Mutations in a minibinder against 5-hydroxyisourate hydrolase

The starting design is a 93-residue minibinder that lays one strand and one helix against 5-hydroxyisourate hydrolase from Pelodiscus sinensis.

Target sequence: PLAASSYVTTHAVNTLTGLPAFGLAVHLFRLEGPEMQRMELLKSSTGGDGHPSLFWAPEQVKAGTYKLHFDTGRYWRQLGYASFYPYVEVVFTVTEQSQRLHIPLLLGPFSYTTYRES

Starting binder: GDEIEITVELEGITNTVRLPGPKIESADVYIDEDNEIVVKLTDEDGRVDTEVLFALAAYRHLRDRDSPEALRAIAEELRRILRIIIRERRRRR

Predicted complex (target, then binder):
Amino acid sequence: PLAASSYVTTHAVNTLTGLPAFGLAVHLFRLEGPEMQRMELLKSSTGGDGHPSLFWAPEQVKAGTYKLHFDTGRYWRQLGYASFYPYVEVVFTVTEQSQRLHIPLLLGPFSYTTYRES
Amino acid sequence: GDEIEITVELEGITNTVRLPGPKIESADVYIDEDNEIVVKLTDEDGRVDTEVLFALAAYRHLRDRDSPEALRAIAEELRRILRIIIRERRRRR
């Protein structure tokens, strides 16, 4: 098994309820080229467990720069809240050594939190 | 790894903190006598690991003064966040 696959996962939790954020739109992009053009790799939304309904294709995630886009403004608006952030983006790098990444998102109407273990 | 790096974005202010990693069973968040937010961590053996201070004082300045209500609201939000993080880490195991 020489061809180790990389993948990126995420998990969204609503900090007001403490429950998974259901119905949050999540888009994964690869940034490349001279102007860091966005190439959309996956478009999904979170399910009842807070994970995207489509998992990102592990065998197609190469070393490079990526961006997750979360449509948090729409999420909160649909729940009847004003949201301070219209959306949240997380830009990160995948290296040959860090090819398995989990990027959790905890969101509130006026805050968001990410965390990672080292 | 034995550390967790947590980045909190609140109303346009970013704070990043590092906490001891695995085996944390619970966290308590309180405001000390110097109006600093303190995180007290309890591990699986019941031992308390303290002395982690969050420098979230910038939120107080955004709220335009030494507002006890603003400080308490920030502490409550952090308490919710930490409870979720601890819970989610258990589920990944």
């Amino acid at each position: 098994p020489l061809a180790a696959s990389s993948y990126v996962t995420t998990h969204a939790v609503n900090t007001l309820t403490g429950l998974p954020a259901f119905g949050l739109a999540v888009h994964l992009f690869r940034l490349e080229g001279p102007e860091m053009q966005r190439m959309e790799l996956l478009k999904s939304s979170t399910g009842g467990d807070g994970h995207p309904s489509l998992f990102w294709a592990p065998e197609q995630v190469k070393a490079g720069t990526y961006k997750l886009h979360f449509d948090t403004g729409r999420y909160w608006r649909q729940l009847g809240y004003a949201s301070f952030y219209p959306y949240v983006e997380v830009v990160f790098t995948v290296t040959e050594q860090s090819q398995r990444l989990h990027i959790p998102l905890l969101l509130g109407p006026f805050s968001y939190t990410t965390y990672r273990e080292s | 790894g034995d550390e967790i790096e947590i980045t909190v974005e609140l109303e346009g202010i970013t704070n990043t903190v590092r906490l001891p990693g695995p085996k944390i069973e619970s966290a308590d968040v309180y405001i000390d006598e110097d109006n600093e937010i303190v995180v007290k961590l309890t591990d699986e053996d019941g031992r308390v690991d303290t002395e982690v201070l969050f420098a979230l004082a910038a939120y107080r300045h955004l709220r335009d003064r030494d507002s006890p209500e603003a400080l308490r609201a920030i502490a409550e939000e952090l308490r919710r966040i930490l409870r979720i993080i601890i819970r989610e880490r258990r589920r990944r195991r």

The binder's first strand and its flanking loops pair with the target through backbone hydrogen bonds to target F110, Y112, T114, R116 and S118. Alongside, the helix presses I81, I84 and I85 onto a patch around target L106, flanked by polar contacts. All structures and outcomes here come from computation, not from experiment. Each step mutates the template, the best design so far, and residues belong to the binder unless marked as the target's.

Step 1 combines V8I, E9T and R65K. In the strand, V8 rests on target T113 and E9 pairs with target Y112; helical R65 has no lasting contact. The predicted effect is strongly negative. The binder shifts, none of the new residues holds the target, and pairing with target R116 is lost. Two adjacent new β-branched side chains may disturb the strand's fit.

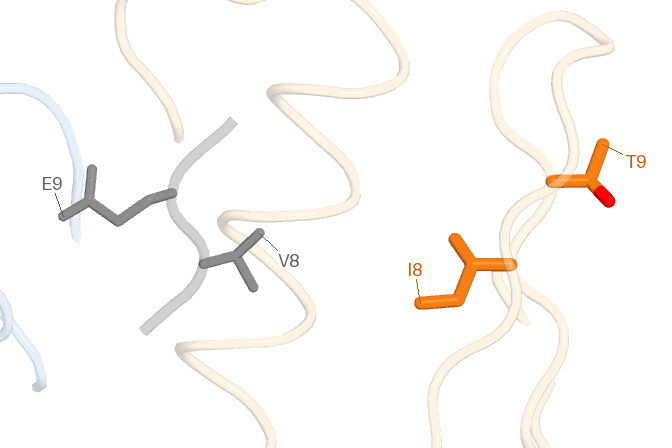
E9T and V8I, with the old binder laid onto the new pose, old side chains in gray and new in orange; target residues, blue elsewhere, are too distant to draw. The close-ups each come from a single predicted structure, whose polar contacts are dashed; the description keeps to bonds found in a majority of the models.

Step 2 makes I6T, E11V and R92I, where the old residues touch target Y115, the target's F84, Y85 and F110 cluster, and target H102, respectively. Predicted affinity is much lower. T6 retains its contact, but V11 loses packing against target F110 and the bond to target Y85, while I92 only grazes target H102. Losses at both ends of the interface may add up.

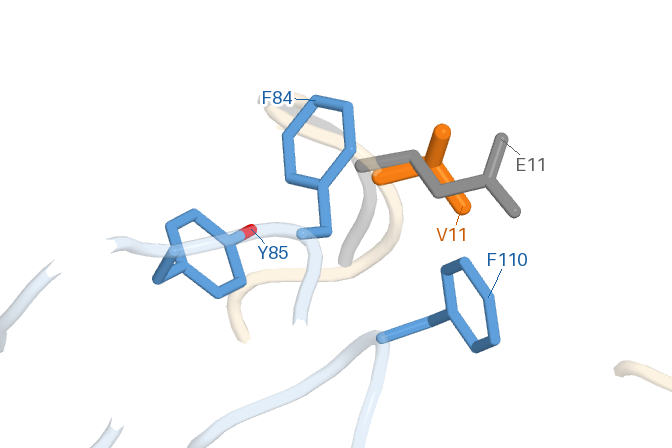
E11V beside target F84, Y85 and F110.

Step 3 introduces E3R, I6F and R87D. E3 pairs with target S118, I6 lies against target Y115, and R87 bonds to the backbone of target G18. The modelled interface deteriorates. Although F6 also reaches target T113, the bonds at positions 3 and 87 disappear, which plausibly outweighs the extra packing.

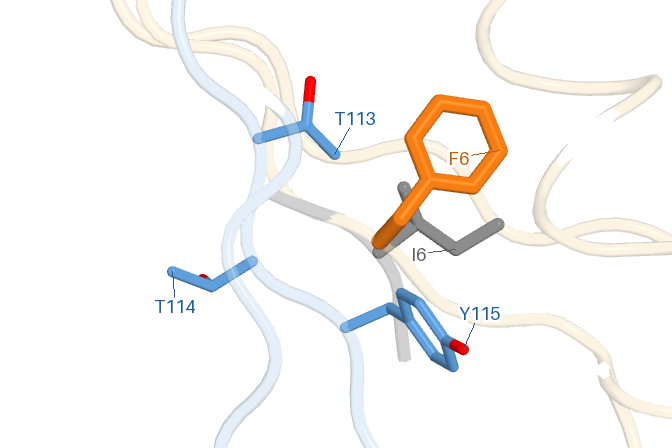
I6F with target T113, T114 and Y115.

Step 4 alters the helix with E77T, I81L and R87H. E77 hydrogen-bonds to target S111, I81 spans target L106 and T113, and R87 holds target G18. The variant comes out far behind in the prediction. Both hydrogen bonds vanish, probably because the replacements are too short, and L81 touches only target L106.

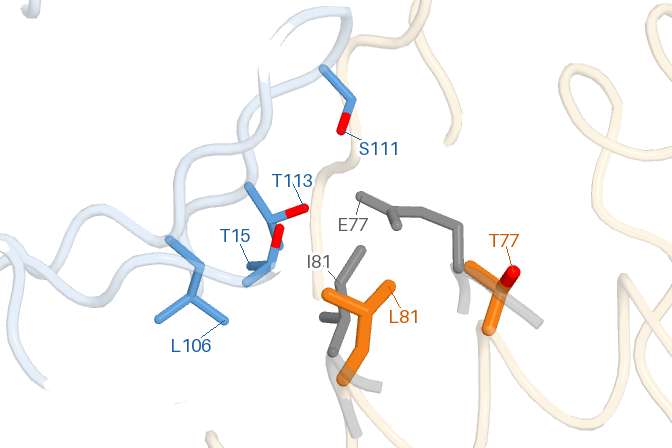
I81L and E77T with target T15, L106, S111 and T113.

Step 5 joins E77T to V8H and I81V, changing the partner of target S111 and two residues that meet target T113. The predicted effect is negative. H8 gains a hydrogen bond to target T113, but T77 scarcely reaches target S111 and V81 leaves target L106, suggesting that the helix needs its longer side chains.

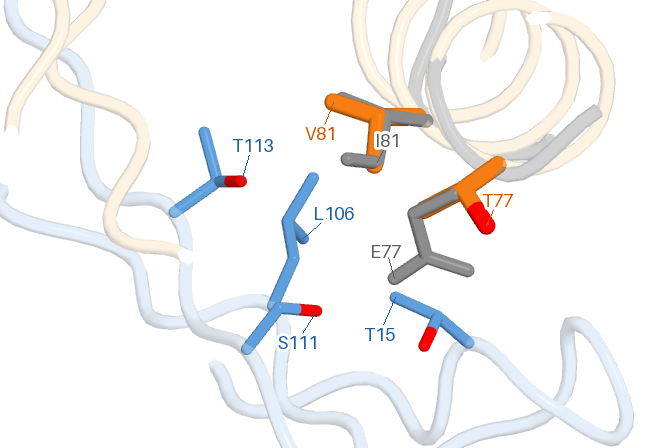
I81V and E77T with target T15, L106, S111 and T113.

Step 6 tries R80D, I81N and E88I. R80 brushes target T15, I81 covers target L106 and T113, and E88 rests on target H11. The set is predicted to destabilize the complex severely. No reliable pose emerges, so new contacts cannot be read, though a polar asparagine would probably be costly on this nonpolar patch.

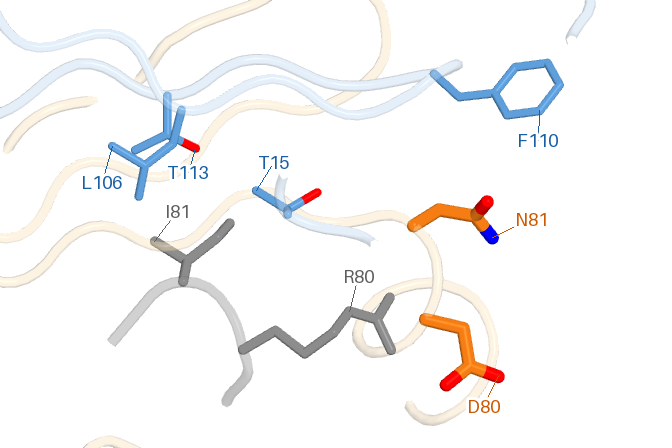
I81N and R80D, laid onto the earlier design's pose, with target T15, L106, F110 and T113.

Step 7 pairs I84M with R89A. I84 nestles among target V13, T15, G18 and L106, and R89 forms a salt bridge with target E117. Predicted affinity is lower. M84 keeps only target V13, the bridge is gone, and R87 releases target G18. Either the looser fit of flexible methionine or the missing charge could be responsible.

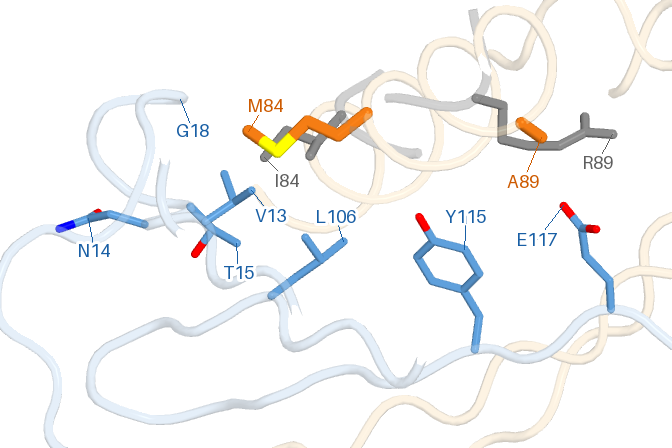
I84M and R89A with target V13, T15, G18, L106 and E117.

Step 8 makes L10I and E11L where the strand ends. L10 contacts target Y85 and S111, and E11 lies against target F84 and F110. The modelled interface improves, and this variant becomes the template. I10 and E77 now both touch target F110, while L11 keeps the contacts of E11. Nonpolar side chains likely suit this aromatic cluster, although neither mutation is tested alone.

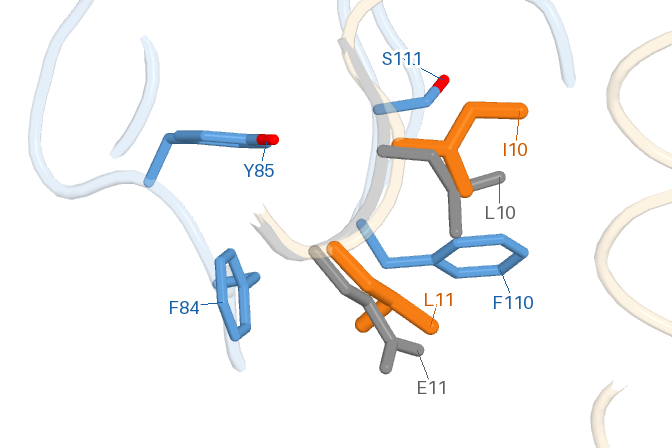
E11L and L10I with target F84, Y85, F110 and S111.

Step 9 brings I10F, G12M and I85Y. I10 touches target F110 and S111, the G12 backbone bonds to target Y85, and I85 spans target L106 and Y115. The predicted effect is strongly negative. M12 adds packing with target F84 and Y85 of the binder bonds to target E117, but positions 10 and 85 lose target F110 and L106, respectively. The rings may be too bulky.

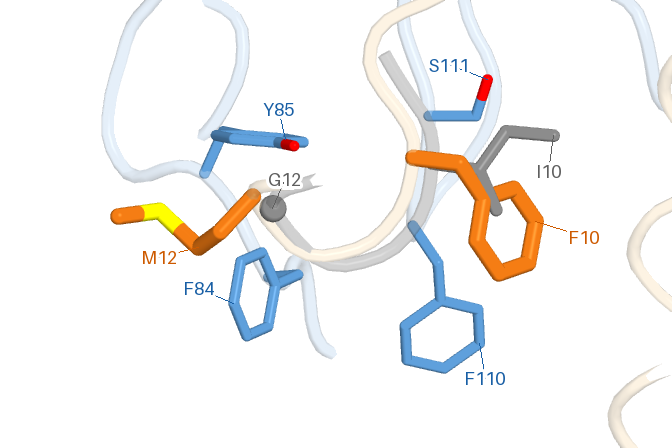
I10F and G12M with target F84, Y85, F110 and S111.

Step 10 tests T7D and V8I. T7 pairs with target T114, while V8 now only skims target Y112 and T113. Predicted affinity is about the same, and the template stays. The contacts persist, presumably because backbone pairing asks little of the side chain at position 7.

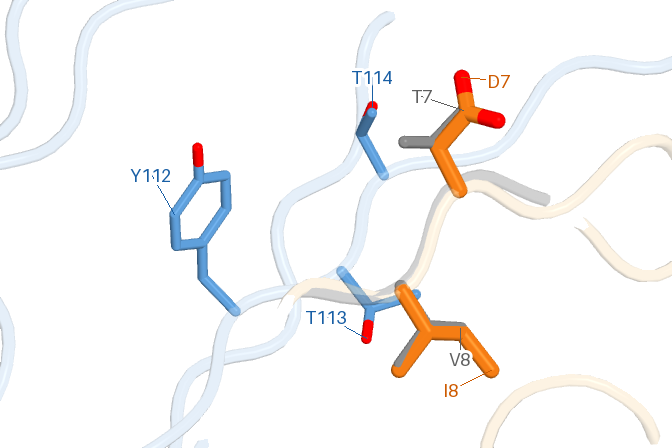
T7D and V8I with target Y112, T113 and T114.

Step 11 combines E5D, at the backbone partner of target R116, with V8I at the lightly engaged valine. The variant comes out level in the prediction and is not kept. I8 settles against target T113 while D5 loses its pairing, changes that may offset each other.

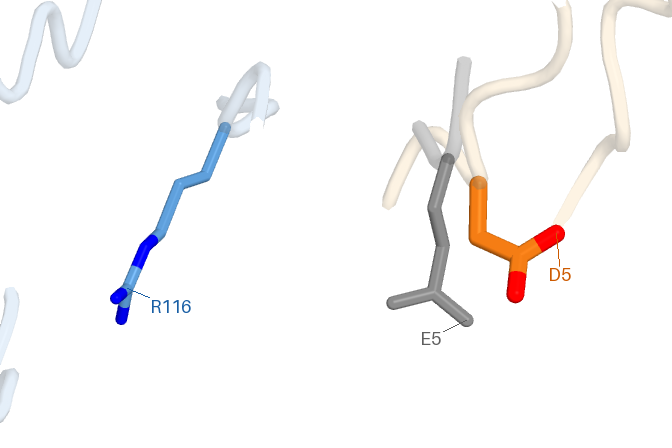
E5D beside target R116.

Step 12 applies I6V and T7D to residues that meet target Y115 and T114, respectively. The predicted effect is roughly neutral, leaving the template in place. Pairing loosens at positions 5 and 7, but V6 still lies against target Y115, so a smaller nonpolar residue appears sufficient there.

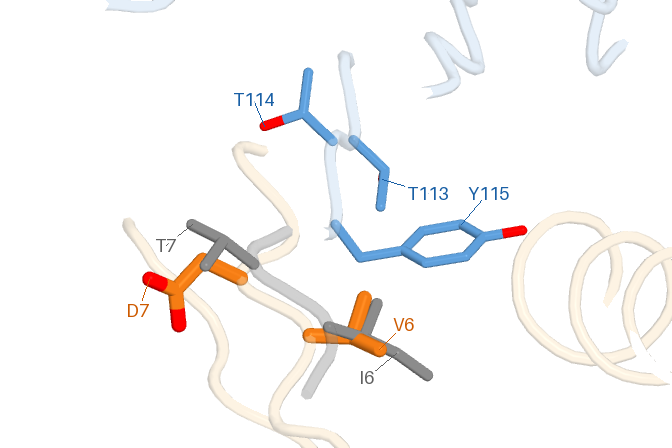
I6V and T7D with target T113, T114 and Y115.

Step 13 introduces T7L, E9N and N15R. T7 and E9 pair with target T114 and Y112; N15, on the second strand, has no stable contact. The set is predicted to stabilize the complex and is carried into the template. N9 keeps its pairing and adds packing and hydrogen bonds with target Y85, whereas L7 and R15 gain no contacts. The neutral amide offers a plausible explanation, but its contribution is not isolated.

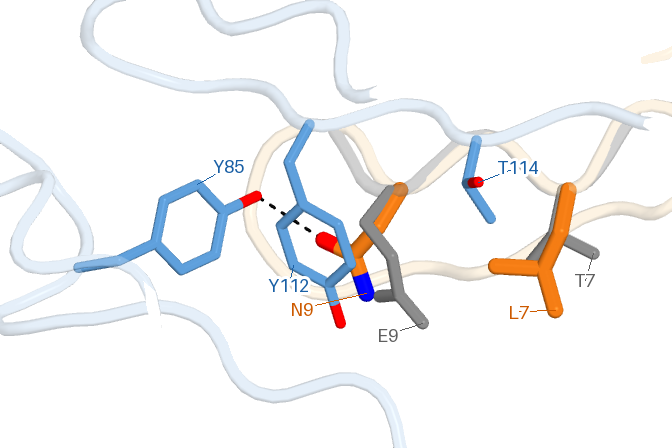
E9N and T7L with target Y85, Y112 and T114.

Step 14 makes D2R, E3D and E5D. D2 is now unengaged, while E3 and E5 pair with target S118 and R116. Predicted affinity hardly moves, and the template stands. R2 forms a salt bridge with target E117 and D5 bonds to target S118, but such contacts near the chain ends probably compete with water.

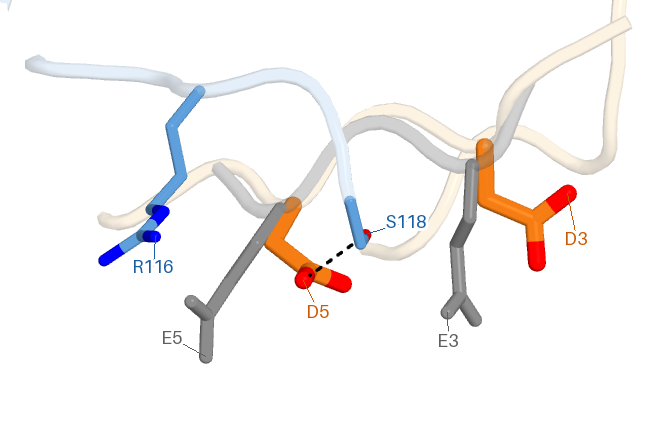
E5D and E3D with target R116 and S118.

Step 15 tries E5V, I85L and E88I. E5 pairs with target R116, I85 covers target L106 and Y115, and E88 now hydrogen-bonds to target H11. The variant comes out behind in the prediction. V5 and L85 preserve their contacts, but I88 cannot bond to the histidine, making that loss the likeliest cause.

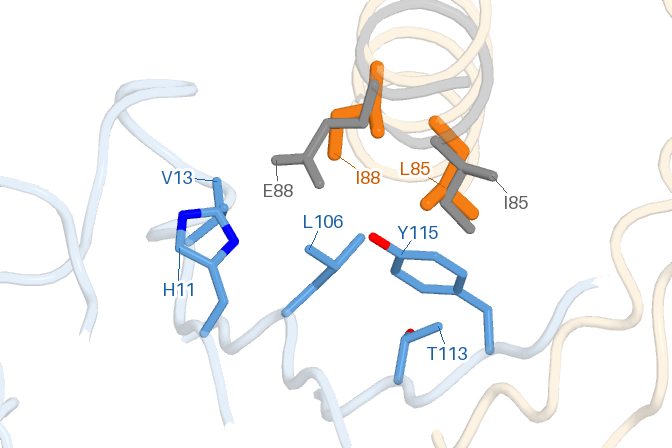
I85L and E88I with target H11, V13, L106, T113 and Y115.

Step 16 pairs I10T, at the contact with target F110 and S111, with E88K, at the bond to target H11. The modelled interface deteriorates. T10 keeps its neighbours, but K88 loses the bond and N9 no longer bonds to target Y85. Both the charge reversal and the more polar position 10 may contribute.

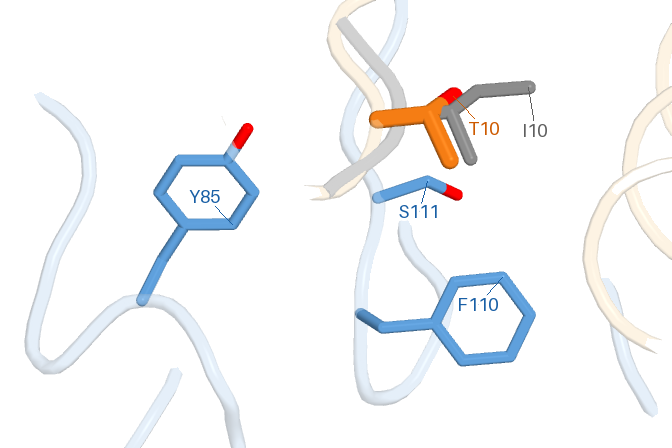
I10T with target Y85, F110 and S111.

Step 17 combines E3D, E5D and V8I, at residues facing target S118, R116 and T113, respectively. The predicted effect is negligible, and the mutations are not retained. Pairing and packing survive and D5 adds a bond to target S118; the changes are probably too conservative to matter.

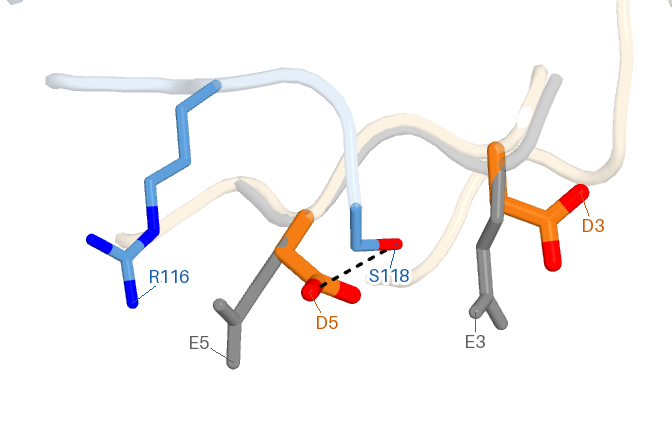
E5D and E3D beside target R116 and S118.

Step 18 makes E3D and L7D at the backbone partners of target S118 and T114. Predicted affinity is essentially unchanged, and the template stays. D3 disengages and E5 loses its pairing, but D7 holds, suggesting that neither the leucine nor a firmly attached N-terminus is essential.

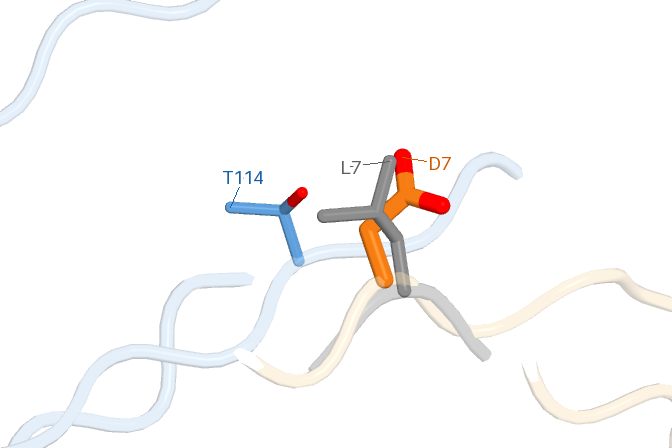
L7D beside target T114.

The best design is that of step 13, which carries T7L, E9N, L10I, E11L and N15R. Its interface is confidently modelled, and its predicted affinity is higher than that of the start.

Final binder: GDEIEILVNILGITRTVRLPGPKIESADVYIDEDNEIVVKLTDEDGRVDTEVLFALAAYRHLRDRDSPEALRAIAEELRRILRIIIRERRRRR

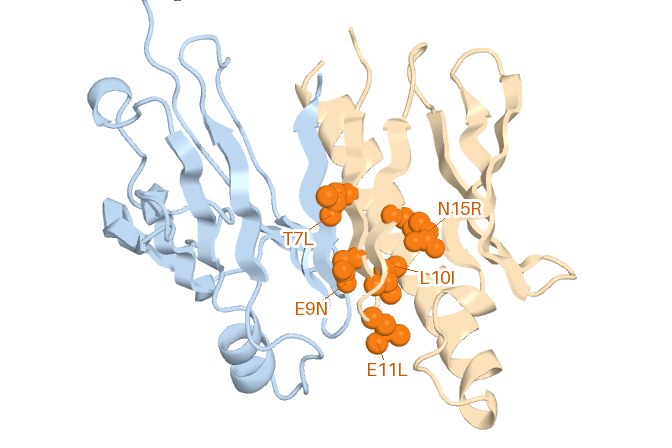
The final complex, with the target in pale blue, the binder in pale orange and the side chains that differ from the start as orange spheres.

For this target, the predictions favor a strand paired along target F110 to R116, ending in N9 against target Y85 and aliphatic I10 and L11 against target F110 and F84. Positions 6 and 8 suit valine or isoleucine, while positions 3, 5 and 7 tolerate aspartate. On the helix, they favor isoleucines at 81, 84 and 85 over the patch around target L106, bordered by long polar side chains: E77 for target S111, R87 for target G18 and E88 for target H11. Because mutations come in groups, these preferences are inferences. The predictions argue against aromatic rings at 10 and 85, smaller or polar residues at 81, threonine at 9 beside isoleucine at 8, and removal of the helix's flanking hydrogen bonds.